The target was a DUF2299 family protein from Euryarchaeota.

Target sequence: MDDVIPLKSDNEARSLLKQYLKSMDVEIVQEMDKDGNWGFWVRFGNYPILIDHRKETHFCIVAFQITLKDERAIKHLNEFYDKNDAQFVYELTRAFTSPLTAYSRIIEGGRVIGFTVSKYIYPHHDEFNMRTLDIALQSVVSTGAVGVSFLKWMARVIDVQYERGTEPGDTDPTRLFV

Starting minibinder: MKDIKPRVRIKLFNKGENDAIKSAGEYPFEDLEKAKKVAKEIQKEYPDKDVKLVPVLEVDFYGEDN

This is the structural model for those sequences.
Amino acid sequence: MDDVIPLKSDNEARSLLKQYLKSMDVEIVQEMDKDGNWGFWVRFGNYPILIDHRKETHFCIVAFQITLKDERAIKHLNEFYDKNDAQFVYELTRAFTSPLTAYSRIIEGGRVIGFTVSKYIYPHHDEFNMRTLDIALQSVVSTGAVGVSFLKWMARVIDVQYERGTEPGDTDPTRLFV
Amino acid sequence: MKDIKPRVRIKLFNKGENDAIKSAGEYPFEDLEKAKKVAKEIQKEYPDKDVKLVPVLEVDFYGEDN
């Protein structure tokens, strides 16, 4: 069986990706290169996006990382996870999910502090072009923006409940989304 | 007043781990060069850890400047 598809080298893939970003007028804030890993830190619109390549792979991850600043919001988020509240996790998942992207939790100091919306791109493959790059960037940004809107709504509802003396551990998370 | 801001986050990791131990600082997106200098000093302080800079969108719902 002979199903080997010729792939571009790492140097060719990296150069092509950089050329596409420049041609699309996407600002490259920093080109990263360390220990065989490389990537681009870009600004797509006003959104910071990481394009990350791990050595010995034939793909990059386009990642949009969204973090909460407020310790009160982080505390409440983690209380919902600690209670294993399936309805809250379901609603959050719906906000961060799209057909073309994935999401994951950002863990720091043993706590969820935010979420990453991501998509794979394949710059070593012949099918890779500016359209596939644009779709990836648009997809993580669009999904991330919906996720940010959900987080804003969650924080607002929690703030109202907290001011009324509702115990954070007793909060019905399904009421946060009606 | 904006409640979402692009930031450079300096993260500390145990080697081989995907979850961070802690943040070691956050800087405005425009201060990338300052953040890089700080990250190098932190890496010297923790030579057995991985210090990484990551771009994040920081969401701040309670309205504090800085």

All structures and effects on binding were predicted from computer models, not measured.

## Mutant 1

The binder first received Ile4→Arg in strand 1 and Ser23→Thr in strand 2. Ile4 had grazed target Val148, while Ser23 had made a backbone hydrogen bond with target Glu108. In this mutant, the predicted bond with the target was stronger than in the starting design, and it became the incumbent.

Arg4 packed against Val148, despite the like charge of target Lys152 nearby. Thr23 added a hydrogen bond to Glu108, whose salt bridge passed from binder Arg9 to Lys11. Either mutation could have supplied the gain.

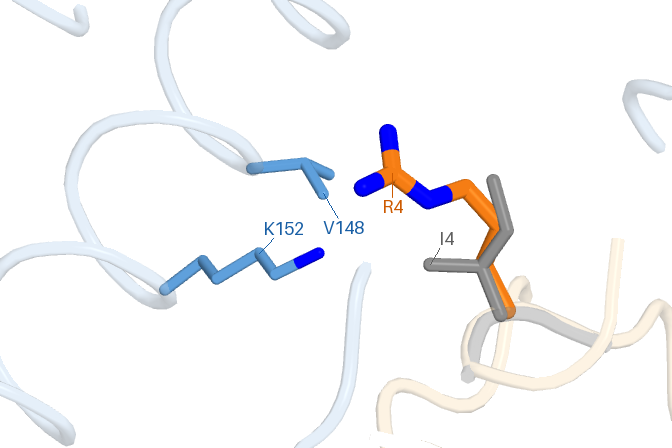
Ile4→Arg beside target Val148 and Lys152, with the old side chain gray, the new one orange and target residues blue. Only one of the repeated predictions is pictured each time, with dashes for its possible hydrogen bonds; the discussion ignores those that don't recur across predictions.

## Mutant 2

Arg4→Trp and Pro6→Trp replaced residues resting on target Val148 and Pro48, respectively. This form was predicted to grip the target far less tightly than the incumbent and was discarded.

Trp6 still met Pro48, but Trp4 moved to target Arg43. Binder Phe29 lost both of these partners, and binder Asp3 lost its salt bridge to target Lys152. Two bulky rings probably displaced existing contacts.

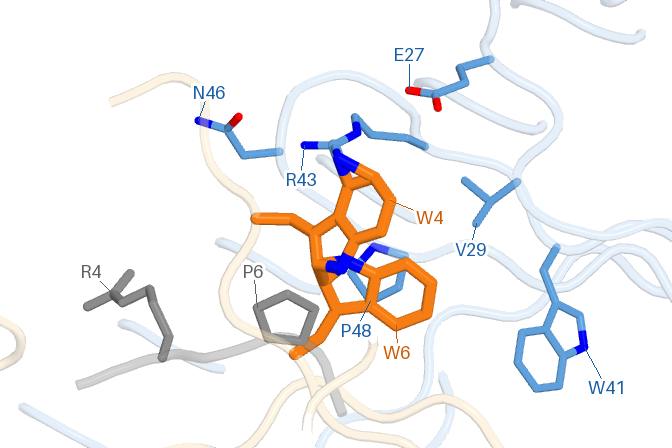
Arg4→Trp and Pro6→Trp near target Trp41, Arg43 and Pro48, with the old binder laid onto the new pose.

## Mutant 3

Thr23→Ile altered a hydrogen-bonding partner of target Glu108, and Glu33→Met a helix residue that brushed target Gln30. The pair made predicted binding far weaker and was dropped.

The mutant could not be placed reliably on the target, so its contacts were unknown. Isoleucine lacks threonine's hydroxyl, a plausible but unproven cause.

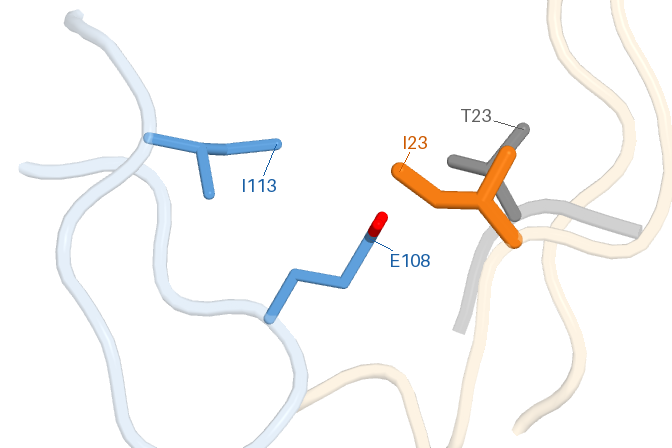
Thr23→Ile near target Glu108 and Ile113, with the mutant laid onto the earlier design's pose.

## Mutant 4

Thr23→Arg again changed the partner of target Glu108, while Pro55→Met changed a strand 3 residue lying against target Trp41. Here the modelled bond was about as strong as in the incumbent, which stayed.

Arg23 formed a salt bridge with Glu108, and Met55 also reached target Val29 and Pro48. However, binder Val8 and Phe29 left Trp41, so gains and losses may have cancelled.

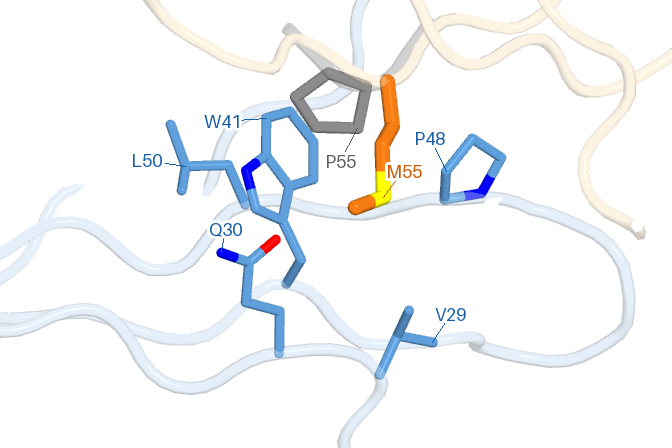
Pro55→Met among target Val29, Trp41 and Pro48.

## Mutant 5

Ala20→Lys was paired with Phe61→Gln. The backbone of Ala20 had bonded to that of target Ile107 and Gly109, and the loop residue Phe61 had nestled among target Leu68, Leu151, Lys152 and Ala155. This form was computed to grip far less tightly and was rejected.

The binder shifted. Lys20 gained a salt bridge to target Glu108 but lost the backbone bonds, and Gln61 turned to hydrogen-bond with target Asp70 and Asp159. The new polar contacts apparently could not replace backbone pairing and hydrophobic burial.

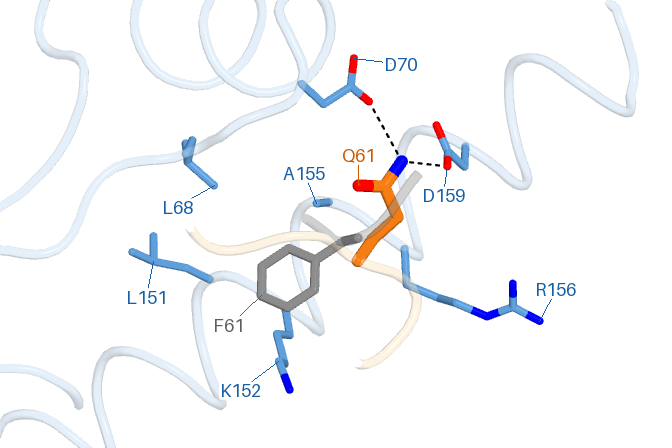
Phe61→Gln among target Leu68, Asp70, Ala155 and Asp159.

## Mutant 6

Asp60→Thr and Phe61→Lys changed adjacent residues, the first lying against target Lys69 and the second in the patch around target Leu68. They made predicted binding weaker and were not kept.

Thr60 only skimmed target Lys152. Lys61 left the patch for a salt bridge with target Asp159, close to the positive target Arg72. Again, position 61 seemed to need a nonpolar side chain, although it had not changed alone.

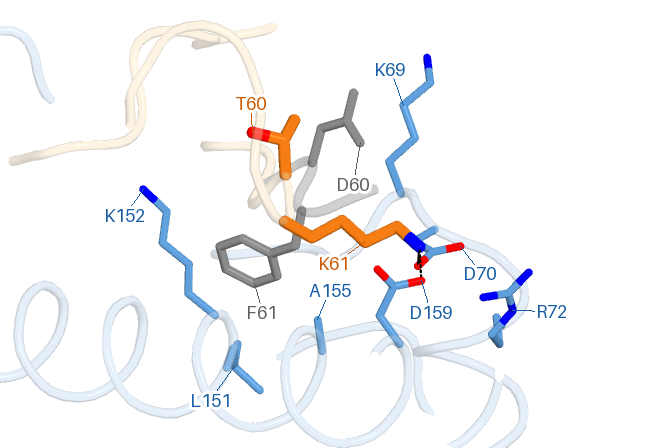
Phe61→Lys and Asp60→Thr near target Lys69, Arg72 and Asp159.

## Mutant 7

Met1→Gln replaced a residue in marginal contact with target Asn46, and Arg4→His one packed against target Val148. In this mutant, the computed bond was weaker than in the incumbent, which was retained.

Gln1 found no lasting partner, and His4 scarcely reached Val148. Arginine's long, flexible chain may have spanned that gap better.

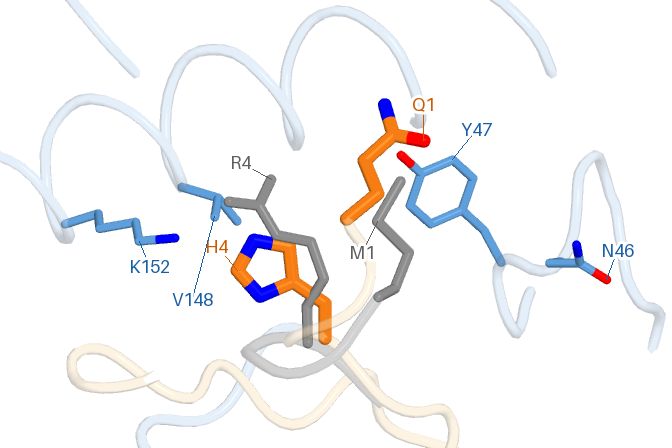
Arg4→His and Met1→Gln near target Asn46, Tyr47 and Val148.

## Mutant 8

Phe29→Leu and Phe61→Pro removed two aromatic loop residues. Phe29 had touched target Val29, Trp41, Arg43 and Pro48, and Phe61 the target's Leu68 patch. This form was predicted to grip more tightly and became the incumbent.

Leu29 kept those partners except Pro48. Pro61 packed against target Leu68, Asp70 and Ala155, and binder Gly63 gained a backbone hydrogen bond with target Lys152. Unlike glutamine or lysine, proline preserved nonpolar contact with Leu68 and may have stiffened the loop, but its contribution could not be separated from that of Leu29.

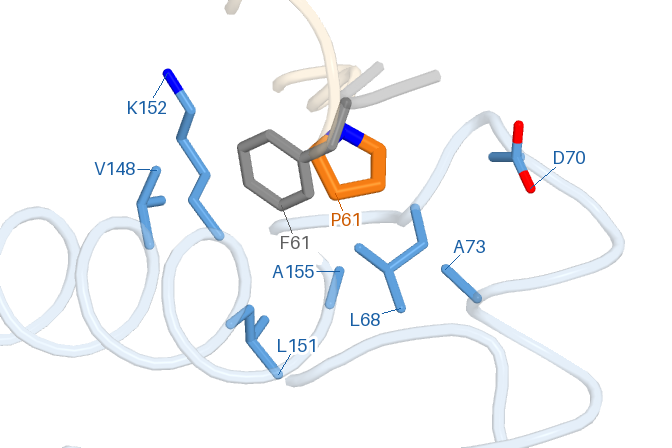
Phe61→Pro among target Leu68, Asp70 and Ala155.

## Mutant 9

Leu29→Ile reshaped the residue on target Val29, Trp41 and Arg43. Tyr62→Ala removed a side chain that lay against target Asp70, Arg72, Ala155 and Asp159 and hydrogen-bonded to Arg72. Together they made modelled binding far weaker and were discarded.

Ile29 retained only glancing contacts, and Ala62 had no stable ones. Alanine was presumably too small, and isoleucine's branch near the backbone may have fitted poorly.

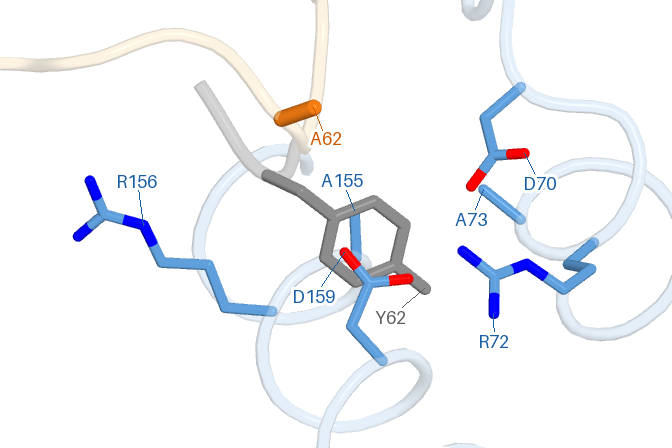
Tyr62→Ala beside target Asp70, Arg72 and Asp159.

## Mutant 10

Pro55→Met returned, now with Asp65→Glu. Pro55 had rested on target Trp41, and Asp65 had formed a salt bridge with target Lys152. In this mutant, the predicted bond was about as strong as in the incumbent, which stayed.

Glu65 kept the bridge, and Met55 added contacts with target Pro48 and Ile49. The contacts did not explain why this extra packing brought no clear gain.

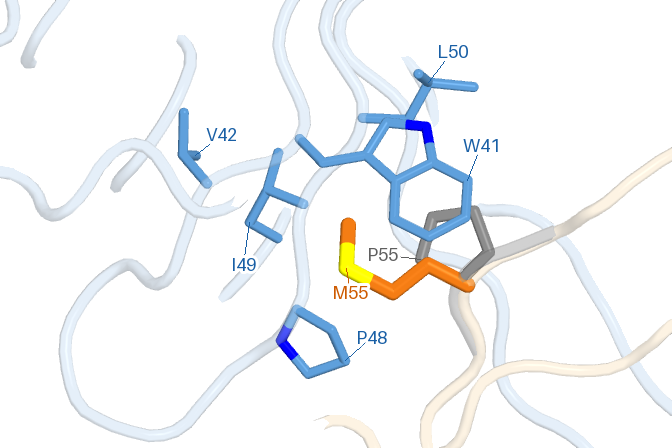
Pro55→Met against target Trp41, Pro48 and Ile49.

## Mutant 11

Asp19→Thr changed a loop residue touching target Ile107, and Leu29→Glu the one on target Val29, Trp41 and Arg43. This form was expected to grip less tightly and was set aside.

Glu29 formed a salt bridge with Arg43 but lost Val29. Thr19 disengaged, and neighboring binder Ala20 lost its backbone bonds to the target. The new charge pair probably could not repay these losses.

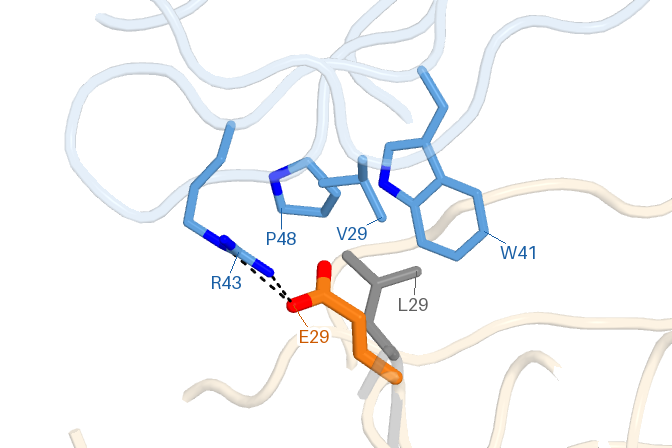
Leu29→Glu near target Val29, Trp41 and Arg43.

## Mutant 12

Pro6→Lys and Lys11→Val both fell in strand 1, where Pro6 had met target Pro48 and Lys11 had paired with target Glu108. They made computed binding weaker and were dropped.

Lys6 hydrogen-bonded to target Asn46 but brought positive charge near target Arg43. Val11 gave up the Glu108 bridge to binder Arg9. Charge repulsion may have contributed, as may a lost backbone bond between binder Ile21 and target Gly109.

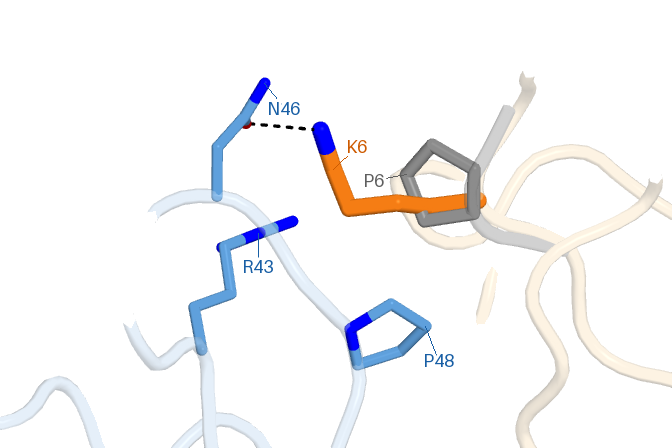
Pro6→Lys beside target Arg43, Asn46 and Pro48.

## Mutant 13

Gly63→Ala and Asp65→Glu altered the binder's tail. Gly63 had made backbone hydrogen bonds with target Lys152 and Arg156, and Asp65 had paired with Lys152. Here the modelled bond roughly matched that of the incumbent, which was kept.

Ala63 lost its hold, but Glu65 preserved the salt bridge and binder Pro61 gained contact with Lys152, perhaps in compensation.

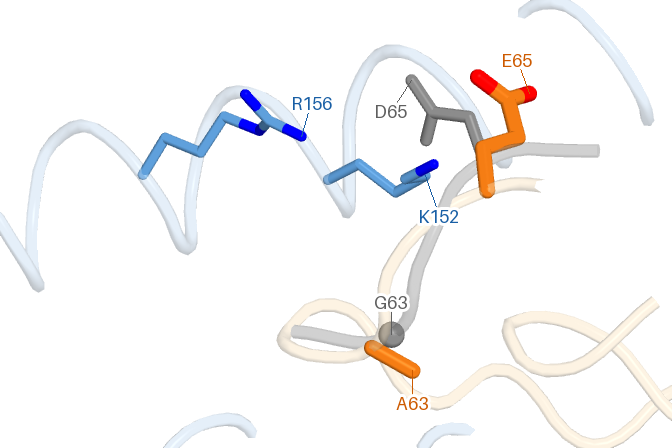
Asp65→Glu and Gly63→Ala near target Lys152 and Arg156.

## Mutant 14

Pro6→Ile replaced the residue on target Pro48, and Ala20→Arg the one paired through its backbone with target Ile107 and Gly109. This form was predicted to grip far less tightly and was rejected.

Ile6 still touched Pro48. Arg20 bridged to target Glu108 and hydrogen-bonded to Ile107, but its backbone-to-backbone pairing was gone. As with lysine earlier, a long side chain seemed to disturb this close approach, though neither was tested alone.

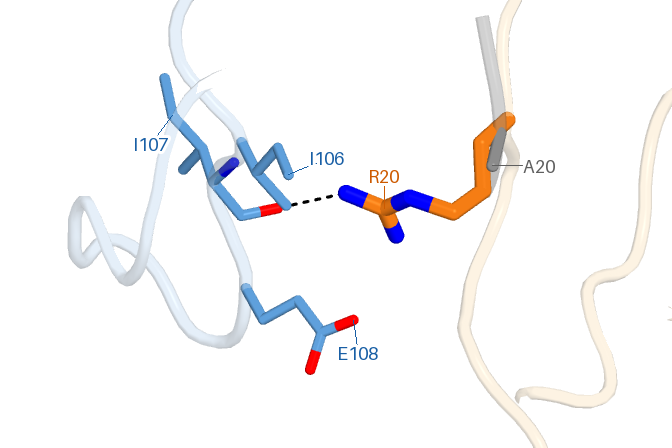
Ala20→Arg near target Ile106, Ile107 and Glu108, with the old binder laid onto the new pose.

## Mutant 15

Met1→Ser changed a residue with no stable partner, and Arg9→Lys one that leaned on target Thr67. They left predicted binding essentially unchanged, and the incumbent stood.

Ser1 remained free, while Lys9 lightly touched target Thr67 and Ile113. Arginine's packing here was probably dispensable.

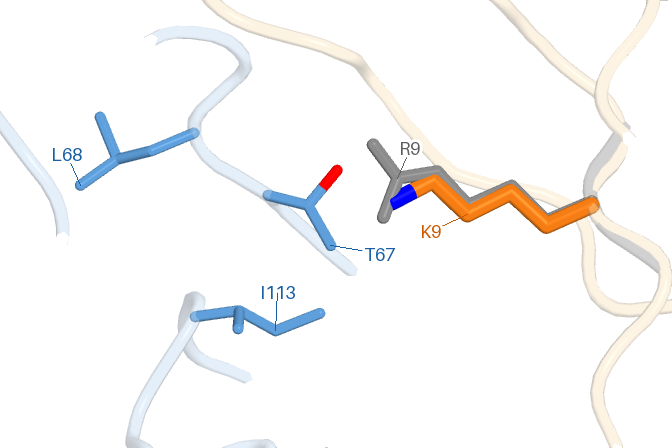
Arg9→Lys near target Thr67, Leu68 and Ile113.

## Mutant 16

Arg4→Trp was combined with Tyr62→Thr. In the incumbent, Arg4 lay against target Tyr47, and Tyr62 against target Asp70, Arg72, Ala155 and Asp159. In this mutant, the computed bond was far weaker, and neither mutation was kept.

Trp4 packed against target Tyr47 and Val148, whereas Thr62 hardly reached Asp159 and its binder neighbors Pro61 and Gly63 lost contacts. Together with the alanine result, this suggested that the tyrosine ring supported the loop's fit.

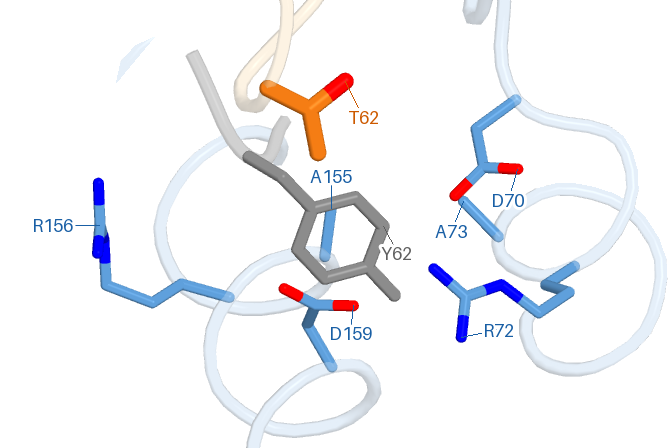
Tyr62→Thr beside target Asp70, Arg72 and Asp159.

## What the predictions favored

The best design was mutant 8, which carried Ile4→Arg, Ser23→Thr, Phe29→Leu and Phe61→Pro. Its interface was modelled with confidence, and its predicted binding was far better than at the start.

Final sequence: MKDRKPRVRIKLFNKGENDAIKTAGEYPLEDLEKAKKVAKEIQKEYPDKDVKLVPVLEVDPYGEDN

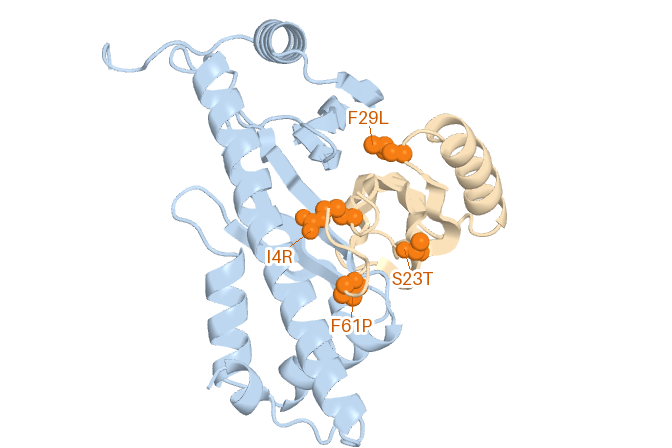
The final complex, with the target pale blue, the binder pale orange and side chains that differ from the start as orange spheres.

Backbone pairing framed the modelled interface: binder Leu57 and Val59 bonded to target Gln65, Thr67 and Lys69, and binder Ala20 and Ile21 to target Ile107 and Gly109. Binder Val8, Leu29, Leu32, Leu53 and Pro55 formed a nonpolar cluster around target Trp41.

Because mutations came in pairs, individual preferences remained inferences. On the binder, the predictions favored arginine at 4, proline at 6, a small residue at 20, a hydrogen-bond donor at 23, leucine at 29, a nonpolar ring such as proline at 61 and tyrosine at 62. They disfavored tryptophan at 4, polar or charged residues at 61, small ones at 62, and salt bridges gained at the expense of backbone pairing or hydrophobic packing.